# Side-chain substitutions at a nanobody–galectin interface

The target is a galectin, a member of a family of β-galactoside-binding proteins, from a percomorph fish. The sequence considered here may represent a single domain.

Target sequence: MELEMKNVHLRVGDRLKVKGEIMHDAERFQIDLGSGADDLGLHFNPRFHDDDDGAVLVCNSKTDGSWGDEKREIHNPLQRGTDVKLVLKLVGDMFEVELPNGQEVQFPNRHNMDVISYIKIVGDFNLTSFKIC

The binder is a nanobody of 121 residues, and both chains are numbered sequentially, without an antibody numbering scheme.

Starting binder sequence: QVQLVESGGGLVQAGGSLRLSCAASGFTVSSDSMHWYRQAPGKEREWVAAISSISGTTHYADSVKGRFTISRDNAKNTVYLQMNSLKPEDTAVYYCNVLLILSLDDDDDYWGQGTQVTVSS

Predicted starting complex, target first:
């Protein structure tokens, strides 16, 4: 699936709540937060069959179309074929992603963004709810 | 049932200190990220501080960094906001908040009733 949202206003301290079903045969999906397709403060990319690490959570940033340095979290608690809620936040100097088991993934706010105006959700994920709150 | 109750607000002179408490029930404060927000009259609600669930990492808005400290006491199921070097612009109603990650219901975002902080010059 693919959803692209422009001209949103996710401010520091706001929460992006994402609910959906991870496909039974999922390979990967991503949630991108930034100012445009080429400028991402957070690229959050859960993988279920990564060539190197299998089930892994990959985070990165994108600057003028170029990827930054990857951050990999080897413990991926997300499971194929399950309904999940994910909460993404910009908390000052960090992005935080809250996962279903209470685990958090932190990624530095490399661009020092104060507001997110672009959100993209794409991949092996059936979105059922999307809310900025 | 989830409930958040703030306390510790009051009137204080500029440069003074207050400690706010947020007593939680119906969930464990270490299971989800906890937040403090504030709202001054006629202004939008503003995020102040957060404490992460598992890591316990703290985060602060630029306007309060270095002056405010968020902490938690898991035994009392309570989150605190220590406010030092208070300024008149810190005058607001302060709210405690949690969004429960494990709840699949849409009604998962909980707020306290707030506690008034007034800083006089």
């Amino acid at each position: 699936m693919e959803l692209e949202m422009k001209n949103v206003h996710l401010r520091v301290g706001d929460r992006l709540k994402v609910k959906g079903e991870i496909m039974h045969d999922a390979e990967r999906f991503q949630i991108d937060l930034g100012s445009g397709a080429d400028d991402l403060g957070l690229h959050f990319n859960p993988r279920f069959h990564d060539d190197d690490d299998g089930a892994v959570l990959v985070c990165n940033s994108k600057t003028d179309g170029s990827w930054g340095d990857e951050k990999r979290e080897i413990h991926n608690p997300l499971q194929r074929g399950t309904d999940v809620k994910l909460v993404l936040k910009l908390v000052g100097d960090m992005f935080e992603v809250e996962l279903p088991n209470g685990q958090e993934v932190q990624f530095p706010n490399r661009h020092n963004m104060d507001v997110i105006s672009y959100i993209k959700i794409v991949g092996d994920f059936n979105l059922t709810s999307f809310k900025i709150c | 049932q989830v409930q958040l109750v703030e306390s510790g607000g009051g009137l204080v002179q500029a440069g003074g200190s207050l400690r706010l408490s947020c007593a939680a029930s119906g969930f464990t404060v270490s299971s989800d990220s906890m937040h403090w927000y504030r709202q001054a009259p006629g202004k939008e609600r503003e995020w102040v501080a957060a404490i992460s669930s598992i890591s316990g990492t703290t985060h602060y808005a630029d306007s309060v960094k270095g002056r405010f400290t968020i902490s938690r006491d898991n035994a009392k199921n309570t989150v605190y906001l220590q406010m030092n070097s208070l300024k008149p612009e810190d005058t607001a109603v302060y709210y405690c908040n949690v969004l429960l990650i494990l709840s699949l219901d849409d009604d998962d975002d909980y707020w306290g009733q707030g506690t008034q902080v007034t800083v006089s010059s």

The site lies mostly on β-strands of the target. It combines a basic patch (Arg15, Lys17, Lys19 and Lys85), an acidic patch (Glu96, Glu98 and Glu104) and nonpolar residues such as Val87, Val91 and Met94, bordered by loops that include Pro100 and Gly102.

All structures and binding outcomes described here are computational estimates, and none has been measured. Each candidate carries one or two binder substitutions and is compared with the reference, the best design up to that point.

## 1. Ile54→Ser and Leu102→Met

With Ile54→Ser in CDR2 and Leu102→Met in CDR3, the modelled interaction gets stronger, and this candidate becomes the reference. Ile54 rests against target Gly102 and Gln103, whereas the smaller serine only grazes Gly102 and Glu104. Methionine preserves leucine's contact with target Pro100. A polar residue may suit the surroundings of Glu104, but neither substitution can be credited separately.

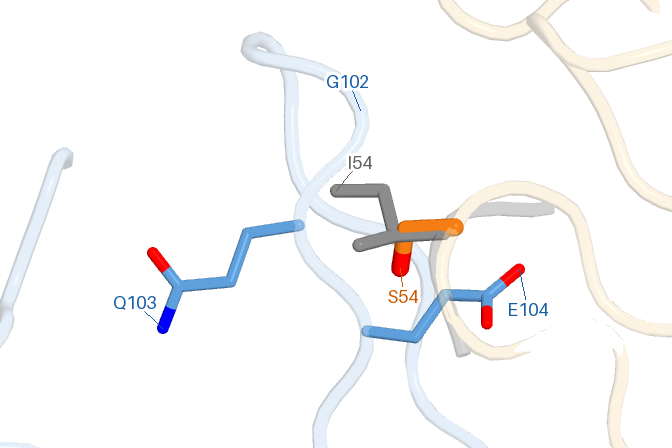
Ile54→Ser beside target Gly102, Gln103 and Glu104, with the old side chain in gray, the new one in orange and target residues in blue. The close-ups each come from a single predicted structure, whose polar contacts are dashed; a bond that most other predictions lack is treated as absent in the text.

## 2. Asp108→Asn

Asp108→Asn, in CDR3, is predicted to weaken binding greatly and is discarded. The aspartate lies against target Lys17 and forms salt bridges with it and Lys85, while the variant cannot be placed reliably on the target. Since asparagine is similar in size but neutral, the negative charge is probably what matters.

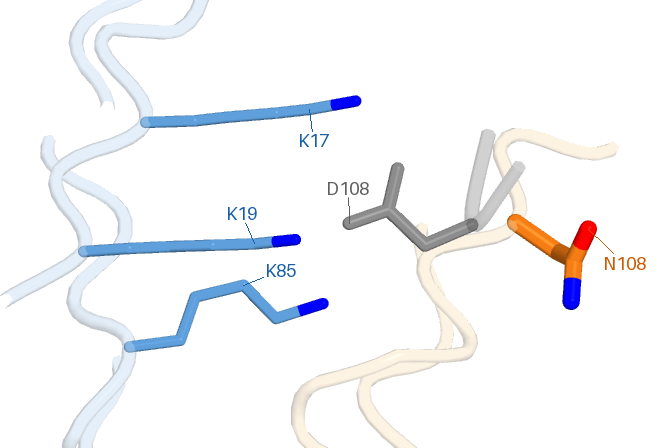
Asp108→Asn near target Lys17, Lys19 and Lys85.

## 3. Ser53→Gly

The CDR2 substitution Ser53→Gly is predicted to stabilize the complex and is carried forward. Glycine gives up serine's side-chain hydrogen bonds to target Glu104 and the Gly102 backbone, but keeps the main-chain bond to Glu104. Binder Ser54 now bonds to the Gly102 backbone and, through its own main chain, to Glu104. Glycine's flexibility may let the loop settle so that its neighbour takes over.

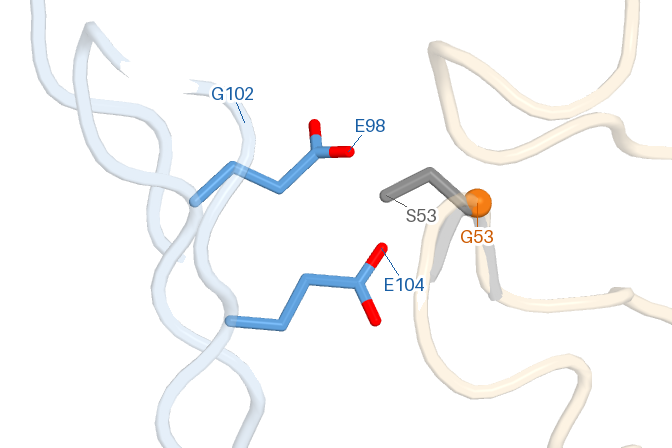
Ser53→Gly near target Glu98, Gly102 and Glu104.

## 4. Ser52→Lys and Ser103→Arg

Combining Ser52→Lys in CDR2 with Ser103→Arg in CDR3 gives a much poorer predicted binder, and the reference stands. Ser52 hydrogen-bonds to target Glu96, and the Ser103 backbone to target Lys85, but the candidate has no dependable binding mode. Lysine may be too long despite its complementary charge, or arginine may be repelled by the basic patch.

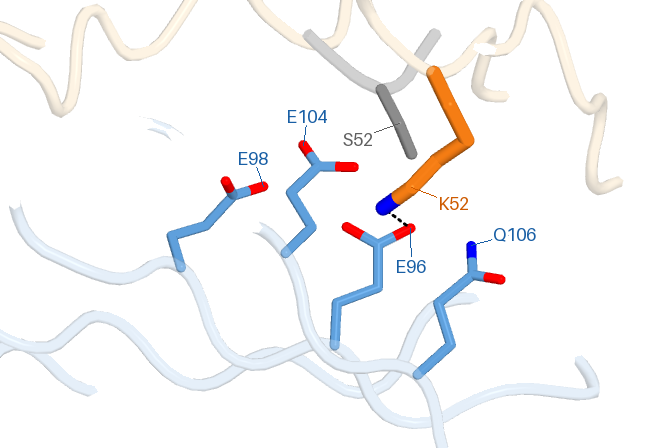
Ser52→Lys among target Glu96, Glu98, Glu104 and Gln106.

## 5. Met102→Ile

After Met102→Ile in CDR3, the modelled interaction gets weaker, so methionine stays. The close contact with target Pro100 becomes marginal, and binder Ser33 loses its hydrogen bond to target Glu98. Leucine and methionine both reach the proline, which suggests that isoleucine's branch next to the backbone is a poorer shape here.

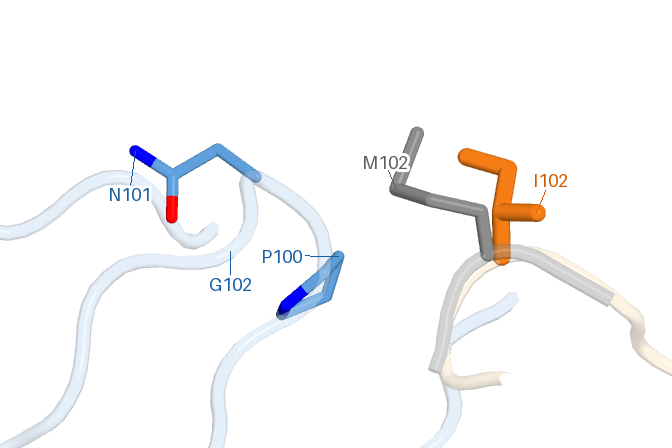
Met102→Ile beside target Pro100, Asn101 and Gly102.

## 6. His59→Tyr and Asp108→Asn

The candidate bearing His59→Tyr in CDR2 and Asp108→Asn in CDR3 is expected to be a far weaker binder and is set aside. In the reference, His59 lies against target Val91 and Met94, and Asp108 pairs with target Lys17 and Lys85. The variant's placement is uncertain. Asn108 has already produced such a result alone, so the effect of tyrosine remains unknown.

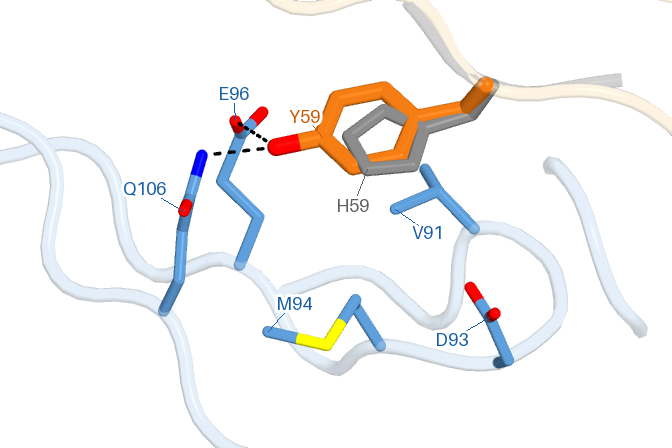
His59→Tyr near target Val91, Met94 and Glu96.

## 7. Ser31→Thr

Ser31→Thr, in CDR1, leaves predicted binding essentially unchanged and is not adopted. Neither residue engages the target persistently, so the extra methyl group probably has little to act on. Elsewhere, binder Tyr37 and Leu104 gain contact with target Gly13 and Lys85, respectively, while binder Asp108 sits less closely against Lys17.

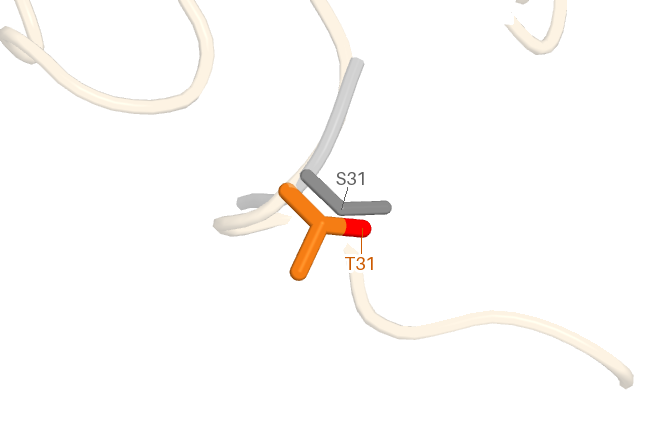
Ser31→Thr, with no target residue near enough to be drawn.

## 8. Ile101→Asp

Ile101→Asp, in CDR3, is predicted to destabilize the complex severely, and isoleucine is retained. Its side chain nestles against target Lys85, Val87 and Glu98, whereas the variant yields no trustworthy arrangement. Although a lysine is nearby, aspartate would remove nonpolar surface and bring a negative charge close to Glu98, both plausible penalties.

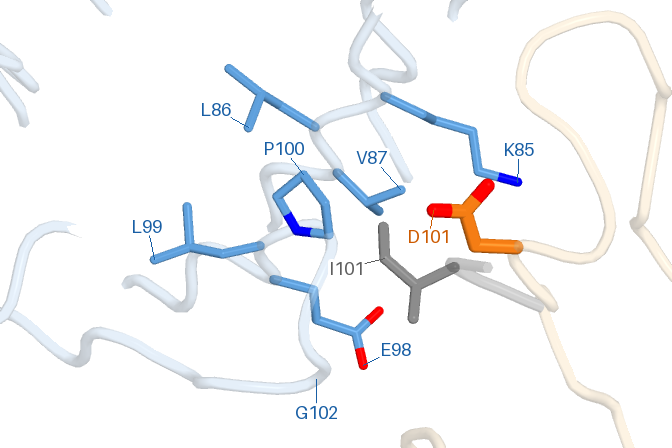
Ile101→Asp overlaid on the reference pose, near target Lys85, Val87 and Glu98.

## 9. Leu100→Tyr

Introducing Leu100→Tyr into CDR3 makes a much poorer predicted binder, which is dropped. Leu100 hydrogen-bonds to target Lys85 through its backbone, and no convincing complex emerges with tyrosine. That bond does not explain the result, since tyrosine has the same backbone. The larger ring might disturb the loop's shape.

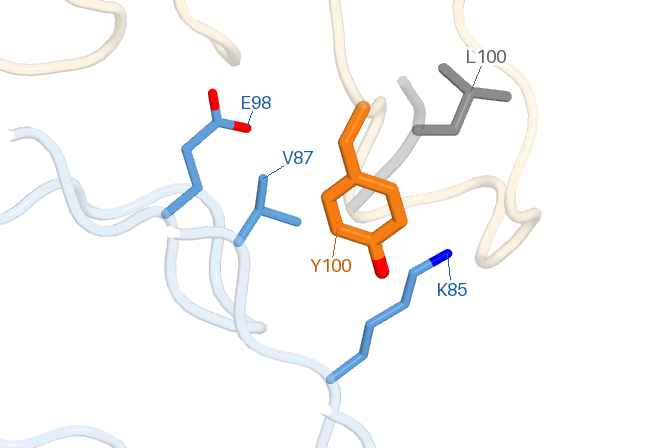
Leu100→Tyr near target Lys85, Val87 and Glu98.

## 10. Ser33→His and Met102→Tyr

Together, Ser33→His in CDR1 and Met102→Tyr in CDR3 are predicted to weaken binding sharply, and neither is kept. Where serine bonds to target Glu98, histidine bonds to Glu96, Glu98 and Glu104. Tyrosine leaves target Pro100 to bond with the backbone of Asn101 and Gly102. Binder His59 also gains a bond to target Gln106, but binder Gly53 and Ser54 lose their main-chain bonds to Glu104. Either larger side chain may displace CDR2, at a cost the new bonds do not repay.

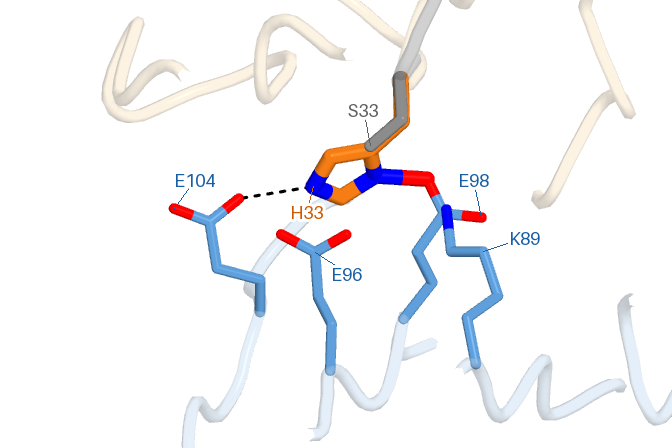
Ser33→His among target Lys89, Glu96, Glu98 and Glu104.

## 11. Ser33→Ile

With Ser33→Ile alone in CDR1, the modelled interaction gets much weaker, and the reference is unchanged. A hydrogen bond to target Glu98 gives way to nonpolar contact with Glu98 and Glu104. Despite some new contacts elsewhere, binder Ser52 loses its bond to target Glu96, and framework Trp47 pulls away from target Val12 and Gly13. Added bulk among the carboxylates seems to shift the whole binder.

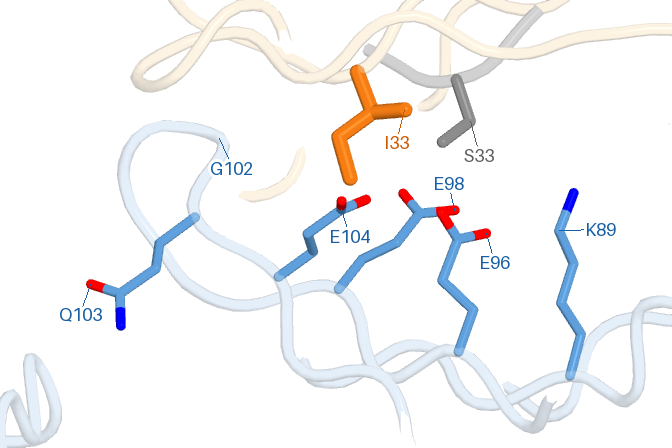
Ser33→Ile near target Glu96, Glu98, Gly102 and Glu104.

## 12. Leu104→Arg

The CDR3 substitution Leu104→Arg has no appreciable effect on predicted binding, so leucine remains. Its backbone bond to target Lys19 disappears, and arginine finds no lasting partner. Binder Ser54 loses bonds to target Gly102 and Glu104, while binder Ser52 and the Ile101 backbone gain bonds to target Gln106 and Lys85, respectively. These changes may roughly cancel.

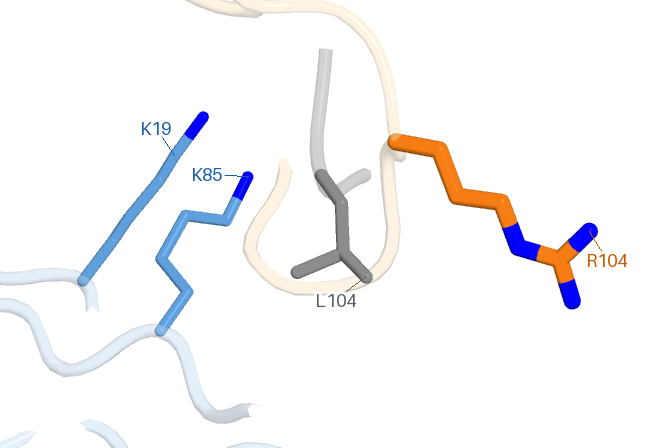
Leu104→Arg near target Lys19 and Lys85.

## 13. Leu99→Ile

Leu99→Ile, in CDR3, is predicted to strengthen binding and supplies the new reference. Both isomers lie against target Arg15 and Lys17, whose long side chains offer nonpolar surface. The gains appear elsewhere: binder Ile101 meets target Leu99, binder Leu104 meets target Lys85, and binder Ser52 meets target Glu104. Isoleucine's preference for an extended backbone may help seat CDR3.

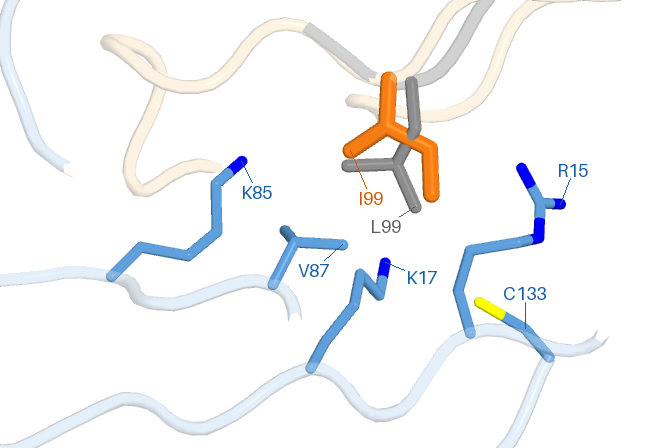
Leu99→Ile beside target Arg15, Lys17, Lys85 and Val87.

## 14. Ile101→Met and Ser103→Gly

Pairing Ile101→Met with Ser103→Gly in CDR3 gives a comparable predicted binder, and the pair is not taken forward. Methionine covers the same target residues as isoleucine (Lys85, Leu86, Val87, Glu98 and Leu99), and glycine maintains the backbone bond to Lys85. Peripheral contacts are exchanged, with binder Ser55 releasing target Glu104 as binder Ser33 engages it. Preserved nonpolar and backbone contacts probably account for the tolerance.

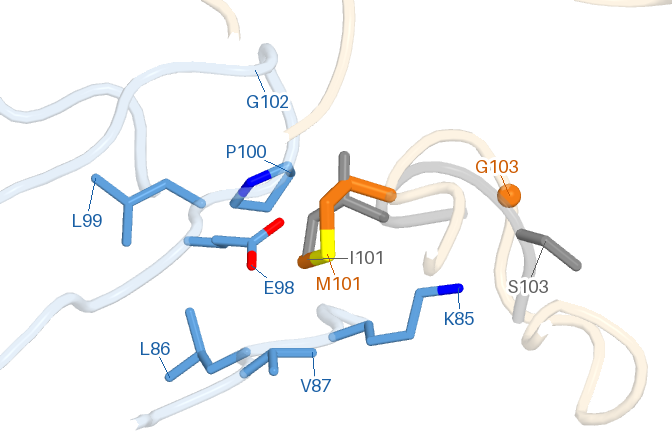
Ile101→Met and Ser103→Gly near target Lys85, Val87, Glu98 and Leu99.

## 15. Ser33→Pro and Gly53→Trp

Ser33→Pro in CDR1 and Gly53→Trp in CDR2 are jointly predicted to destabilize the complex greatly and are discarded. In the reference, Ser33 bonds to target Glu96 and Glu98, and the Gly53 backbone to Glu104. The variant has no well-defined position. Proline cannot donate hydrogen bonds and tryptophan could crowd the loop, so either may be responsible.

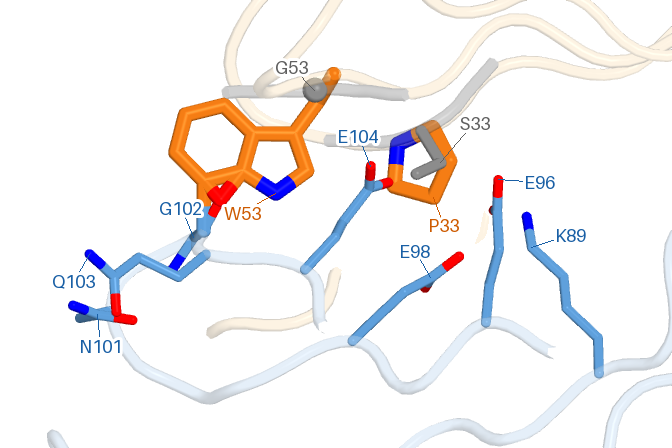
Ser33→Pro and Gly53→Trp near target Glu96, Glu98, Gly102 and Glu104.

## 16. Ser52→Ala and His59→Phe

With Ser52→Ala and His59→Phe in CDR2, the candidate is expected to be a much weaker binder, and the reference holds. Both original side chains hydrogen-bond to target Glu96, and His59 also lies against Val91 and Met94. The variant cannot be positioned with confidence. Neither replacement can bond to Glu96, a likely cause, although their separate effects are unresolved.

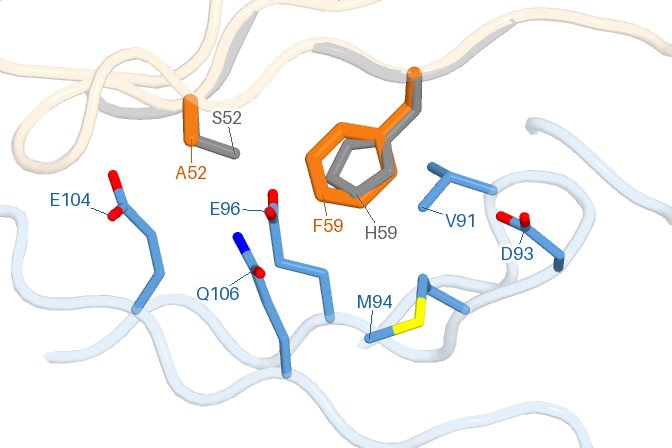
Ser52→Ala and His59→Phe overlaid on the reference pose, near target Val91, Met94, Glu96 and Glu104.

## The resulting design and the preferences of the site

The best design is candidate 13, which carries Ser53→Gly, Ile54→Ser, Leu99→Ile and Leu102→Met. It is expected to be a far stronger binder than the starting nanobody, although its interface is modelled with only moderate confidence.

Final binder sequence: QVQLVESGGGLVQAGGSLRLSCAASGFTVSSDSMHWYRQAPGKEREWVAAISGSSGTTHYADSVKGRFTISRDNAKNTVYLQMNSLKPEDTAVYYCNVILIMSLDDDDDYWGQGTQVTVSS

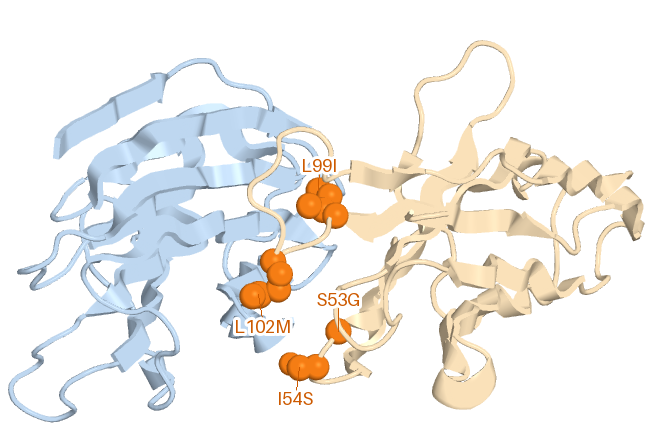
The final complex, with the target in pale blue, the binder in pale orange and the side chains that differ from the start as orange spheres.

At the target's basic patch, the predictions favor a negative charge at binder position 108, between Lys17 and Lys85. Binder Asp106 and Asp109 add untested salt bridges to Lys19 and Arg15. Nearby, the models favor isoleucine over leucine at binder position 99, leucine over tyrosine at 100, a nonpolar residue such as isoleucine or methionine at 101, and methionine over isoleucine at 102, against target Pro100.

At the acidic patch, the predictions favor compact binder residues: serine at 33, glycine at 53 and probably serine at 54. Binder Ser52 and His59 appear worth keeping as partners for target Glu96, though neither is tested alone. Framework Tyr37, Glu44, Trp47 and Lys65 complete the modelled interface without being varied, while binder positions 31 and 104 tolerate the substitutions tried.

The predictions argue against neutralizing binder Asp108, placing an acid at 101, introducing a bulky ring at 100 or crowding the target's glutamates from position 33, even when the larger side chain makes new contacts of its own.